User: The target is a DUF3303 domain-containing protein from Cyanobacteriota.

Target sequence: MTFYELIWRGEGCGDAADLEEALAFFQELKPKTMDWQAVCADPQYSPTIRRYTSFEAFLDNEDEVETIHPSADLLQRFAPEGPDA

Starting minibinder: SNPTLPEVQRYKAEKEALLTSFSKNLAEAETTFYATLGKYQAGNFASDEDEHEGGVDLPIAKYKFVKYIEKVAMAKKLIAEAEVQIARLKAQ

Computed backbone of the complex, before any changes:
Amino acid sequence: MTFYELIWRGEGCGDAADLEEALAFFQELKPKTMDWQAVCADPQYSPTIRRYTSFEAFLDNEDEVETIHPSADLLQRFAPEGPDA
Amino acid sequence: SNPTLPEVQRYKAEKEALLTSFSKNLAEAETTFYATLGKYQAGNFASDEDEHEGGVDLPIAKYKFVKYIEKVAMAKKLIAEAEVQIARLKAQ
Repeated sequence: MTFYELIWRGEGCGDAADLEEALAFFQELKPKTMDWQAVCADPQYSPTIRRYTSFEAFLDNEDEVETIHPSADLLQRFAPEGPDA
Repeated sequence: SNPTLPEVQRYKAEKEALLTSFSKNLAEAETTFYATLGKYQAGNFASDEDEHEGGVDLPIAKYKFVKYIEKVAMAKKLIAEAEVQIARLKAQ
């Protein structure tokens, strides 16, 4: 059972069951004054997704099996469509 | 095949080391969470930008605190299971 840990500003900030959920979660963290190009260019944010084989593996401090650095373009496509998106 | 007594003892020692590390992290995460909560509730922000960052900092601190509660609980569970296995192996 796959488990995704979400990293924001070098800290674990949430989790997700799939990549779509992870990308949507980052939208709530983005500063209002920055677009995703600016965020991804600034190393202080560094949105990162770590995949573990299971929740138990994550809790037992096992190594992640994959690290994903979503691109600005990918994060932009998951921005909510709305008046204040 | 079944684990040997020395193997289970090493496994238990490994989880005890994790419990020690996670417990220190939990104490730090708890301190950070309540400090962050207090800062947010007091409303002592130097700017609107700092107020936004406080609104992001609090959920992050809470997640980290909850994560270490869960890690400590898992480590304790694994240690307890290893102790049962050790007792069974010693009785053979």

All structures and binding outcomes here are computed rather than measured.

Assess whether the binder's F22M, Y63E, K71R variant is likely to gain or lose affinity.

Expert: It is likely to lose a great deal. In the starting binder, F22 rests against target N61, Y63 covers target G12, C13 and G14 and hydrogen-bonds to G14 and D15, and K71 bonds to the backbone of target F58. The variant cannot be placed reliably. A glutamate near acidic D15 may be repelled, but this trial cannot separate the three mutations.

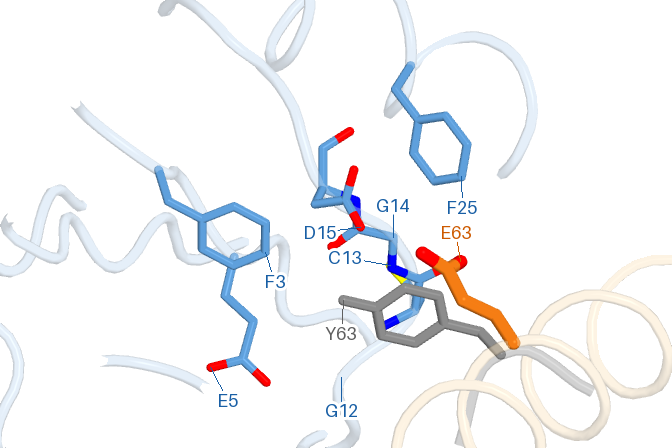
Binder Y63E beside target G12 to D15, with the old side chain gray, the new one orange and target residues blue. Only one of the repeated predictions is pictured each time, with dashes for its possible hydrogen bonds; the discussion ignores those that don't recur across predictions.

User: Does the K15Y, Y63M, K64H variant bind more tightly or more loosely than the start?

Expert: Far more loosely, by prediction. Binder K15 and K64 normally form salt bridges with target D60 and E11. These mutations remove both lysines along with the ring and hydroxyl of binder Y63, and no dependable complex emerges. Any of those losses could matter. The start remains the current lead.

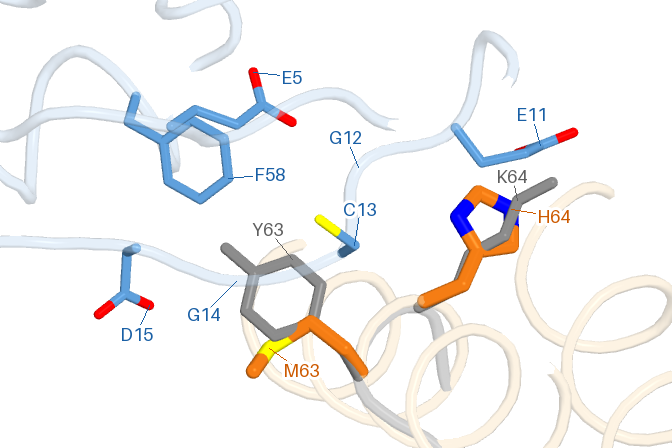
Binder Y63M and K64H near target E11 to D15.

User: Estimate whether V56T, K71I and L78N together improve, impair or maintain binding.

Expert: They likely impair it severely. Beforehand, binder V56 sits against target L29, binder K71 lies along target F58 and L59, and binder L78 grazes target D60. Threonine adds polarity to a greasy contact, and isoleucine cannot supply lysine's hydrogen bond. Both are only possible causes, since the variant's placement is uncertain.

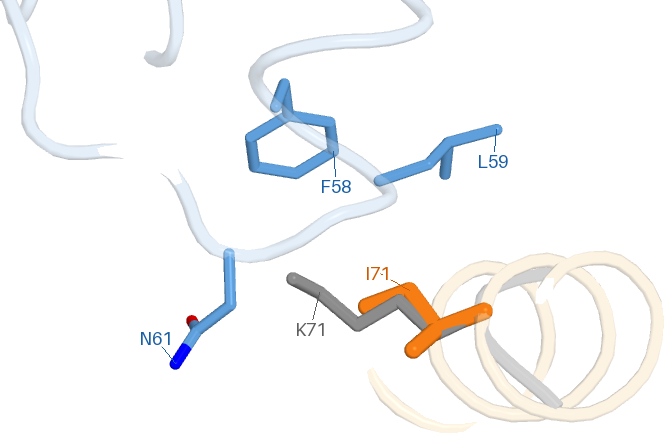
Binder K71I with target F58, L59 and N61.

User: Is M74Y likely to gain or lose affinity?

Expert: It is likely to gain a lot, and it becomes the current lead. M74, on the binder's second helix, touches E56 and L59 of a target helix. Tyrosine keeps both contacts and also reaches target D60. Its broad, rigid ring probably covers this surface better than flexible methionine does.

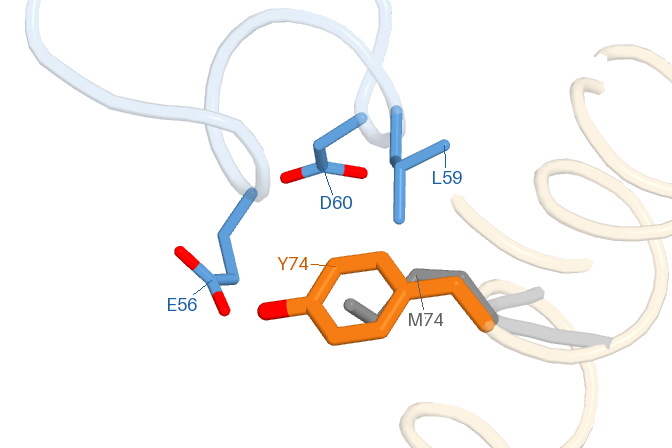
Binder M74Y with target E56, L59 and D60.

User: Tell me whether adding K15I, H52F and D57S makes binding tighter or looser.

Expert: Much looser, according to the prediction, with no trustworthy binding arrangement. In the current lead, binder K15 and D57 pair with the opposite charges of target D60 and R9, while binder H52 hydrogen-bonds to the target backbone at L29 and K30. The replacements cannot reproduce those interactions, though each one's share of the loss is unknown.

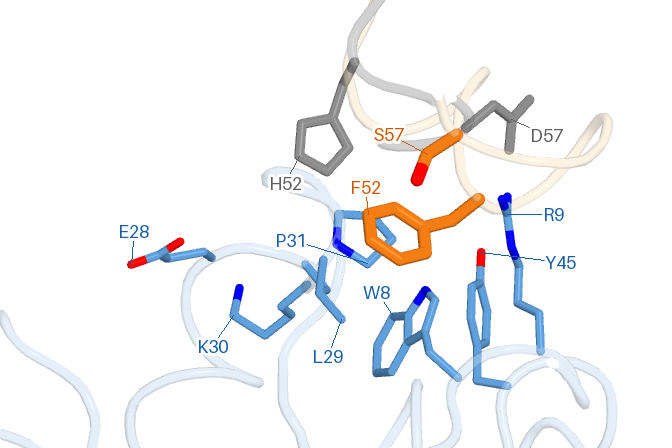
Binder H52F and D57S near target R9, L29, K30 and P31.

User: Does E49L improve, impair or maintain binding?

Expert: It likely maintains it. Binder E49 only brushes target T33, whereas leucine settles against P31 in the same target loop. That nonpolar contact apparently brings little net benefit, so the current lead keeps E49.

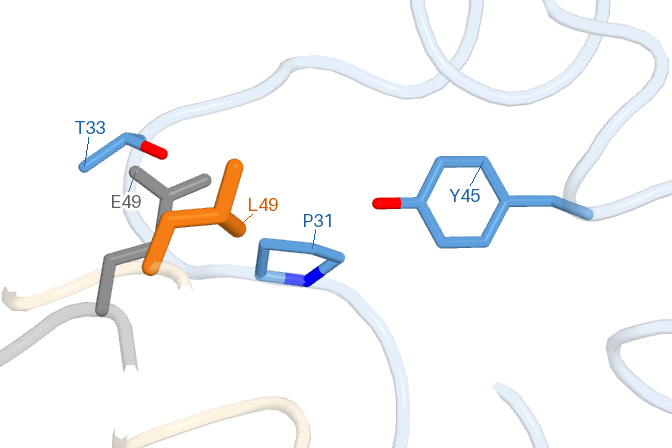
Binder E49L with target P31, T33 and Y45.

User: Assess whether Y63L is likely to gain or lose affinity.

Expert: It is likely to lose heavily. Binder Y63 spreads across the target strand from G12 to D15, hydrogen-bonding to the G14 backbone and to D15. Leucine touches only C13 and G14 and makes neither bond. Glycines leave a strand's backbone exposed, which plausibly suits a flat ring with a polar tip better than a short, branched side chain.

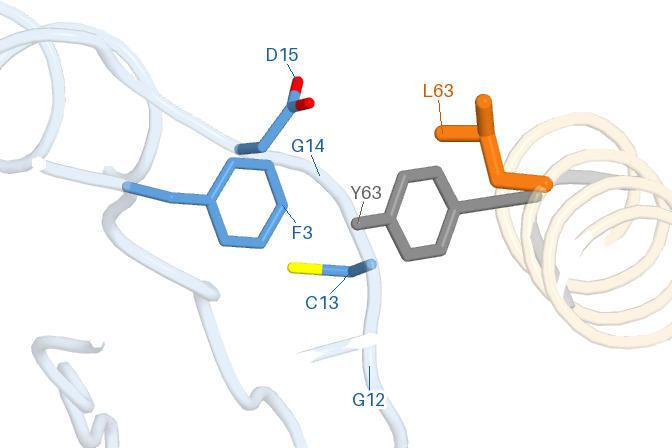
Binder Y63L beside target G12, C13, G14 and D15.

User: Would K71W bind more tightly or more loosely than the current lead?

Expert: It is expected to bind far more loosely. Binder K71 lays its slender chain along target F58 and L59 and donates a hydrogen bond to the F58 backbone. With tryptophan, the binder finds no convincing position. The bulky ring may be unable to fit there while preserving that bond.

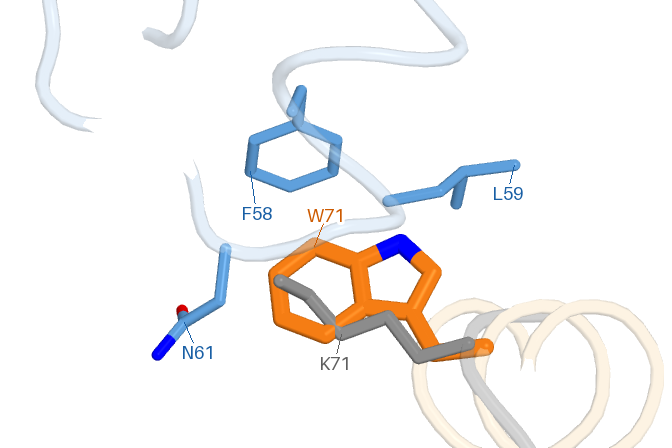
Binder K71W with target F58, L59 and N61.

User: Estimate the effect of K15G on binding.

Expert: It likely impairs binding greatly. K15, on the binder's first helix, forms a salt bridge with target D60, and the glycine variant yields no reliable complex. Glycine removes the charge and also tends to destabilize helices, so either effect could be responsible.

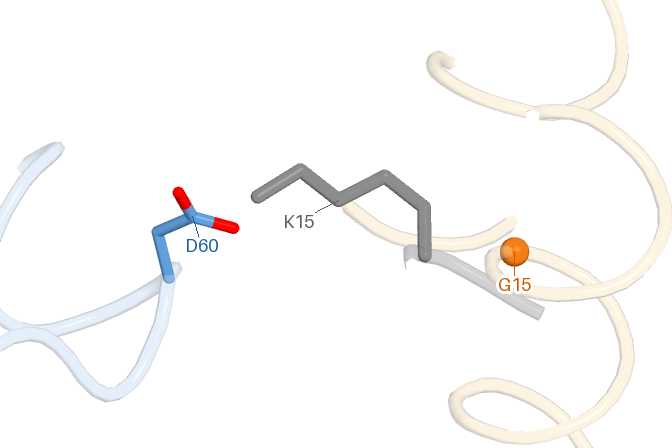
Binder K15G with target D60.

User: Is affinity likely to rise or fall with E70L?

Expert: It is likely to rise, and E70L joins M74Y in the current lead. Either side chain only skims target F55 and L59, so the local contacts do not explain the gain. Elsewhere, binder Y63 trades its hydrogen bonds with target G14 and D15 for one with target E5, and binder K67 moves its salt bridge from D15 to E5. The benefit may be indirect.

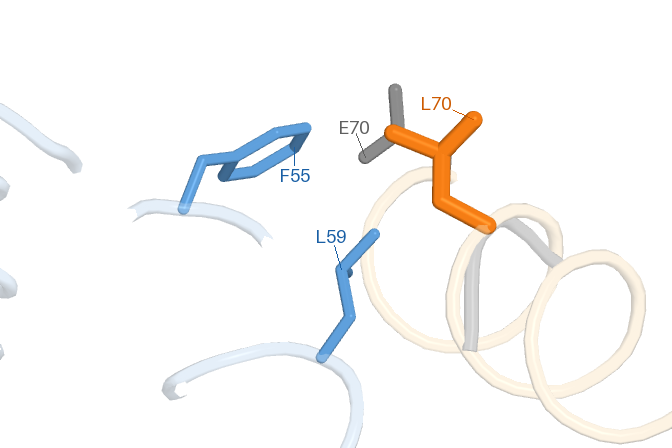
Binder E70L with target F55 and L59.

User: Does Y74H hold the target more tightly or more loosely?

Expert: More loosely, as modelled. Binder Y74 lies against target E56, L59 and D60. Histidine hydrogen-bonds to D60 but keeps close packing only with L59. Surface coverage by the larger ring seems to be worth more here than the added polar bond.

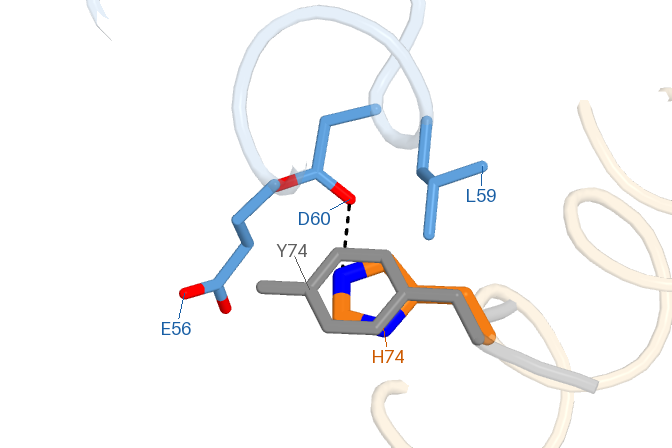
Binder Y74H with target E56, L59 and D60.

User: Do L18S, E53F and L78K improve, impair or maintain binding?

Expert: They likely impair it. The original contacts are faint: binder L18 with target D60 and N61, binder E53 with target P31, and binder L78 with target D60. None of the replacements holds a lasting contact. Hydrogen bonds also disappear between binder H52 and target K30 and between binder K71 and target N61, suggesting that changes at the rim can disturb other parts of the interface.

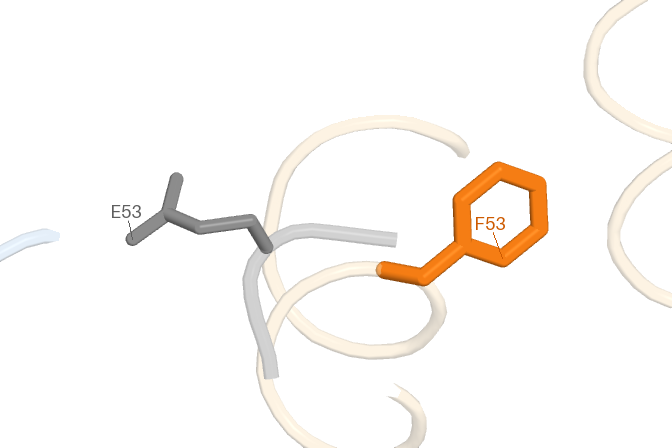
Binder E53F, with no target residue near enough to draw.

User: Assess whether F22I, I60S and Y63R together are likely to gain or lose affinity.

Expert: A large loss is likely. In the current lead, binder F22 meets target N61, binder I60 meets target C13, and binder Y63 spans target E5 and G12 to D15. The variant has no well-defined placement. Shrinking I60 while removing the Y63 ring may strip the packing from that strand, even though arginine complements the nearby acids. No single mutation can be blamed.

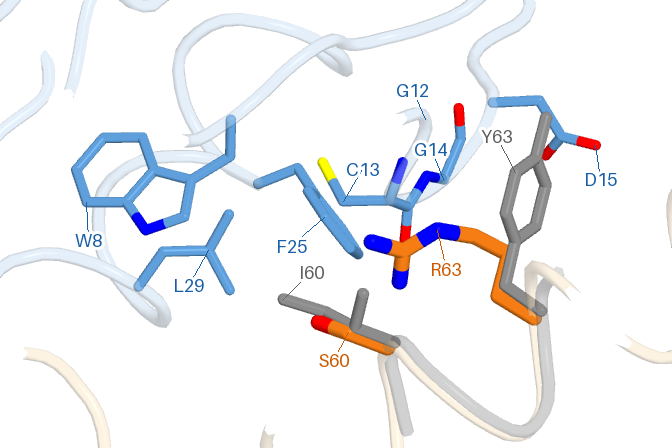
Binder Y63R and I60S near target G12 to D15.

User: Is binding tighter or looser with Y74F?

Expert: Neither; it is predicted to bind about as well. Phenylalanine covers target E56, L59 and D60 as tyrosine does, which suggests that the ring does the work and the hydroxyl is dispensable. The current lead keeps Y74.

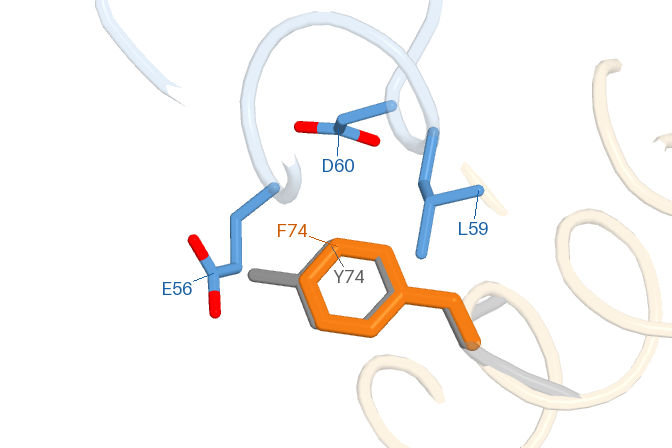
Binder Y74F with target E56, L59 and D60.

User: Estimate whether L78K alone improves, impairs or maintains binding.

Expert: It likely maintains it, and is not carried forward. Like leucine, lysine only grazes target D60, forming no salt bridge, although binder K71 picks up contact with target F58. The earlier loss with L18S, E53F and L78K therefore probably arises from the other two mutations or from the combination.

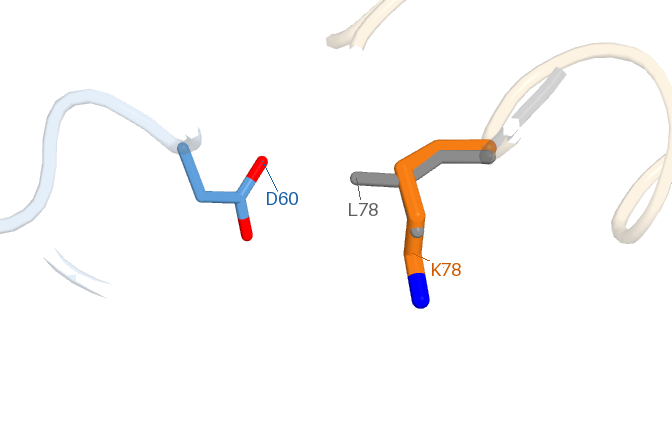
Binder L78K with target D60.

User: Does the P59I, L70E, Y74F variant bind more tightly or more loosely than the current lead?

Expert: More tightly, by prediction, and all three mutations enter the current lead. Binder P59 has no consistent contact, whereas isoleucine reaches hydrophobic target L29. Binder positions 70 and 74 keep their partners, while binder H52 gains packing with target K30 and binder I60 with target E11. Replacing a proline may also steady the second helix, although this trial does not isolate that mutation.

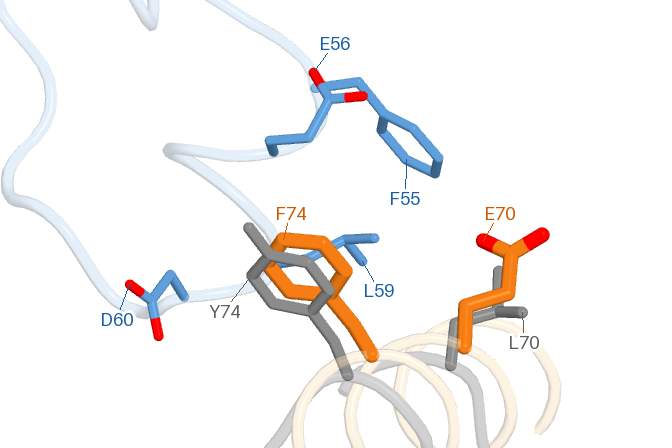
Binder Y74F and L70E with target F55, E56, L59 and D60.

User: In this background, is E70L likely to gain or lose affinity?

Expert: Likely neither; affinity probably holds, and E70 stays. Both side chains again only brush target F55 and L59, so leucine's earlier advantage appears to depend on context. This variant differs from the one in the lone Y74F trial only by P59I, yet it matches a better lead, which indirectly supports a contribution from binder I59.

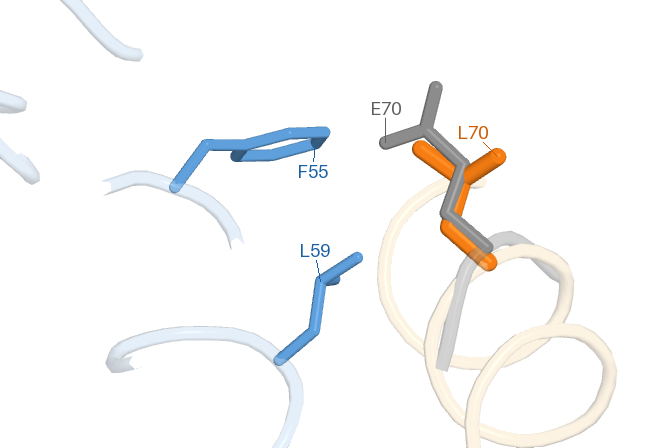
Binder E70L beside target F55 and L59.

User: Which design is best overall?

Expert: The one carrying P59I and M74F relative to the start. It is predicted to bind far better than the starting binder, and its interface is modelled with confidence.

Its sequence: SNPTLPEVQRYKAEKEALLTSFSKNLAEAETTFYATLGKYQAGNFASDEDEHEGGVDLIIAKYKFVKYIEKVAFAKKLIAEAEVQIARLKAQ

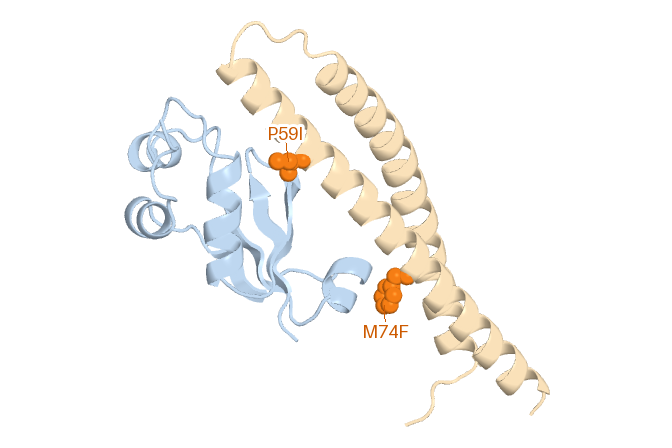
The whole final complex, with the target pale blue, the binder pale orange and side chains that differ from the start as orange spheres.

User: What does this target want from a binder?

Expert: The predictions favor an interface carried mainly by the binder's second helix, with two aromatic anchors. At binder position 74, phenylalanine or tyrosine covers target E56, L59 and D60, while methionine and histidine fare worse. At binder position 63, tyrosine lies over the target's glycine-rich strand and offers a hydrogen bond, to target E5 in the final design. Hydrophobic side chains extend the interface, with binder V56 and I59 against target L29 and binder I60 against target E11 and C13.

They also favor lysine at binder position 15, pairing with target D60, and at position 71, bonding to the target's F58 backbone and N61. The final design has further salt bridges from binder E53, K64 and K67 to target R9, E11 and E5, respectively, and binder H52 bonds to the target backbone at L29 and K30, though none of these four is tested alone.

Binder positions 49, 70 and 78 look more tolerant. The changes to avoid, on these predictions, are leucine in place of the ring at 63, a smaller polar ring at 74, bulky tryptophan at 71 and glycine at 15. Proline at 59 is probably best left out as well, in favor of a hydrophobic side chain that can reach the target.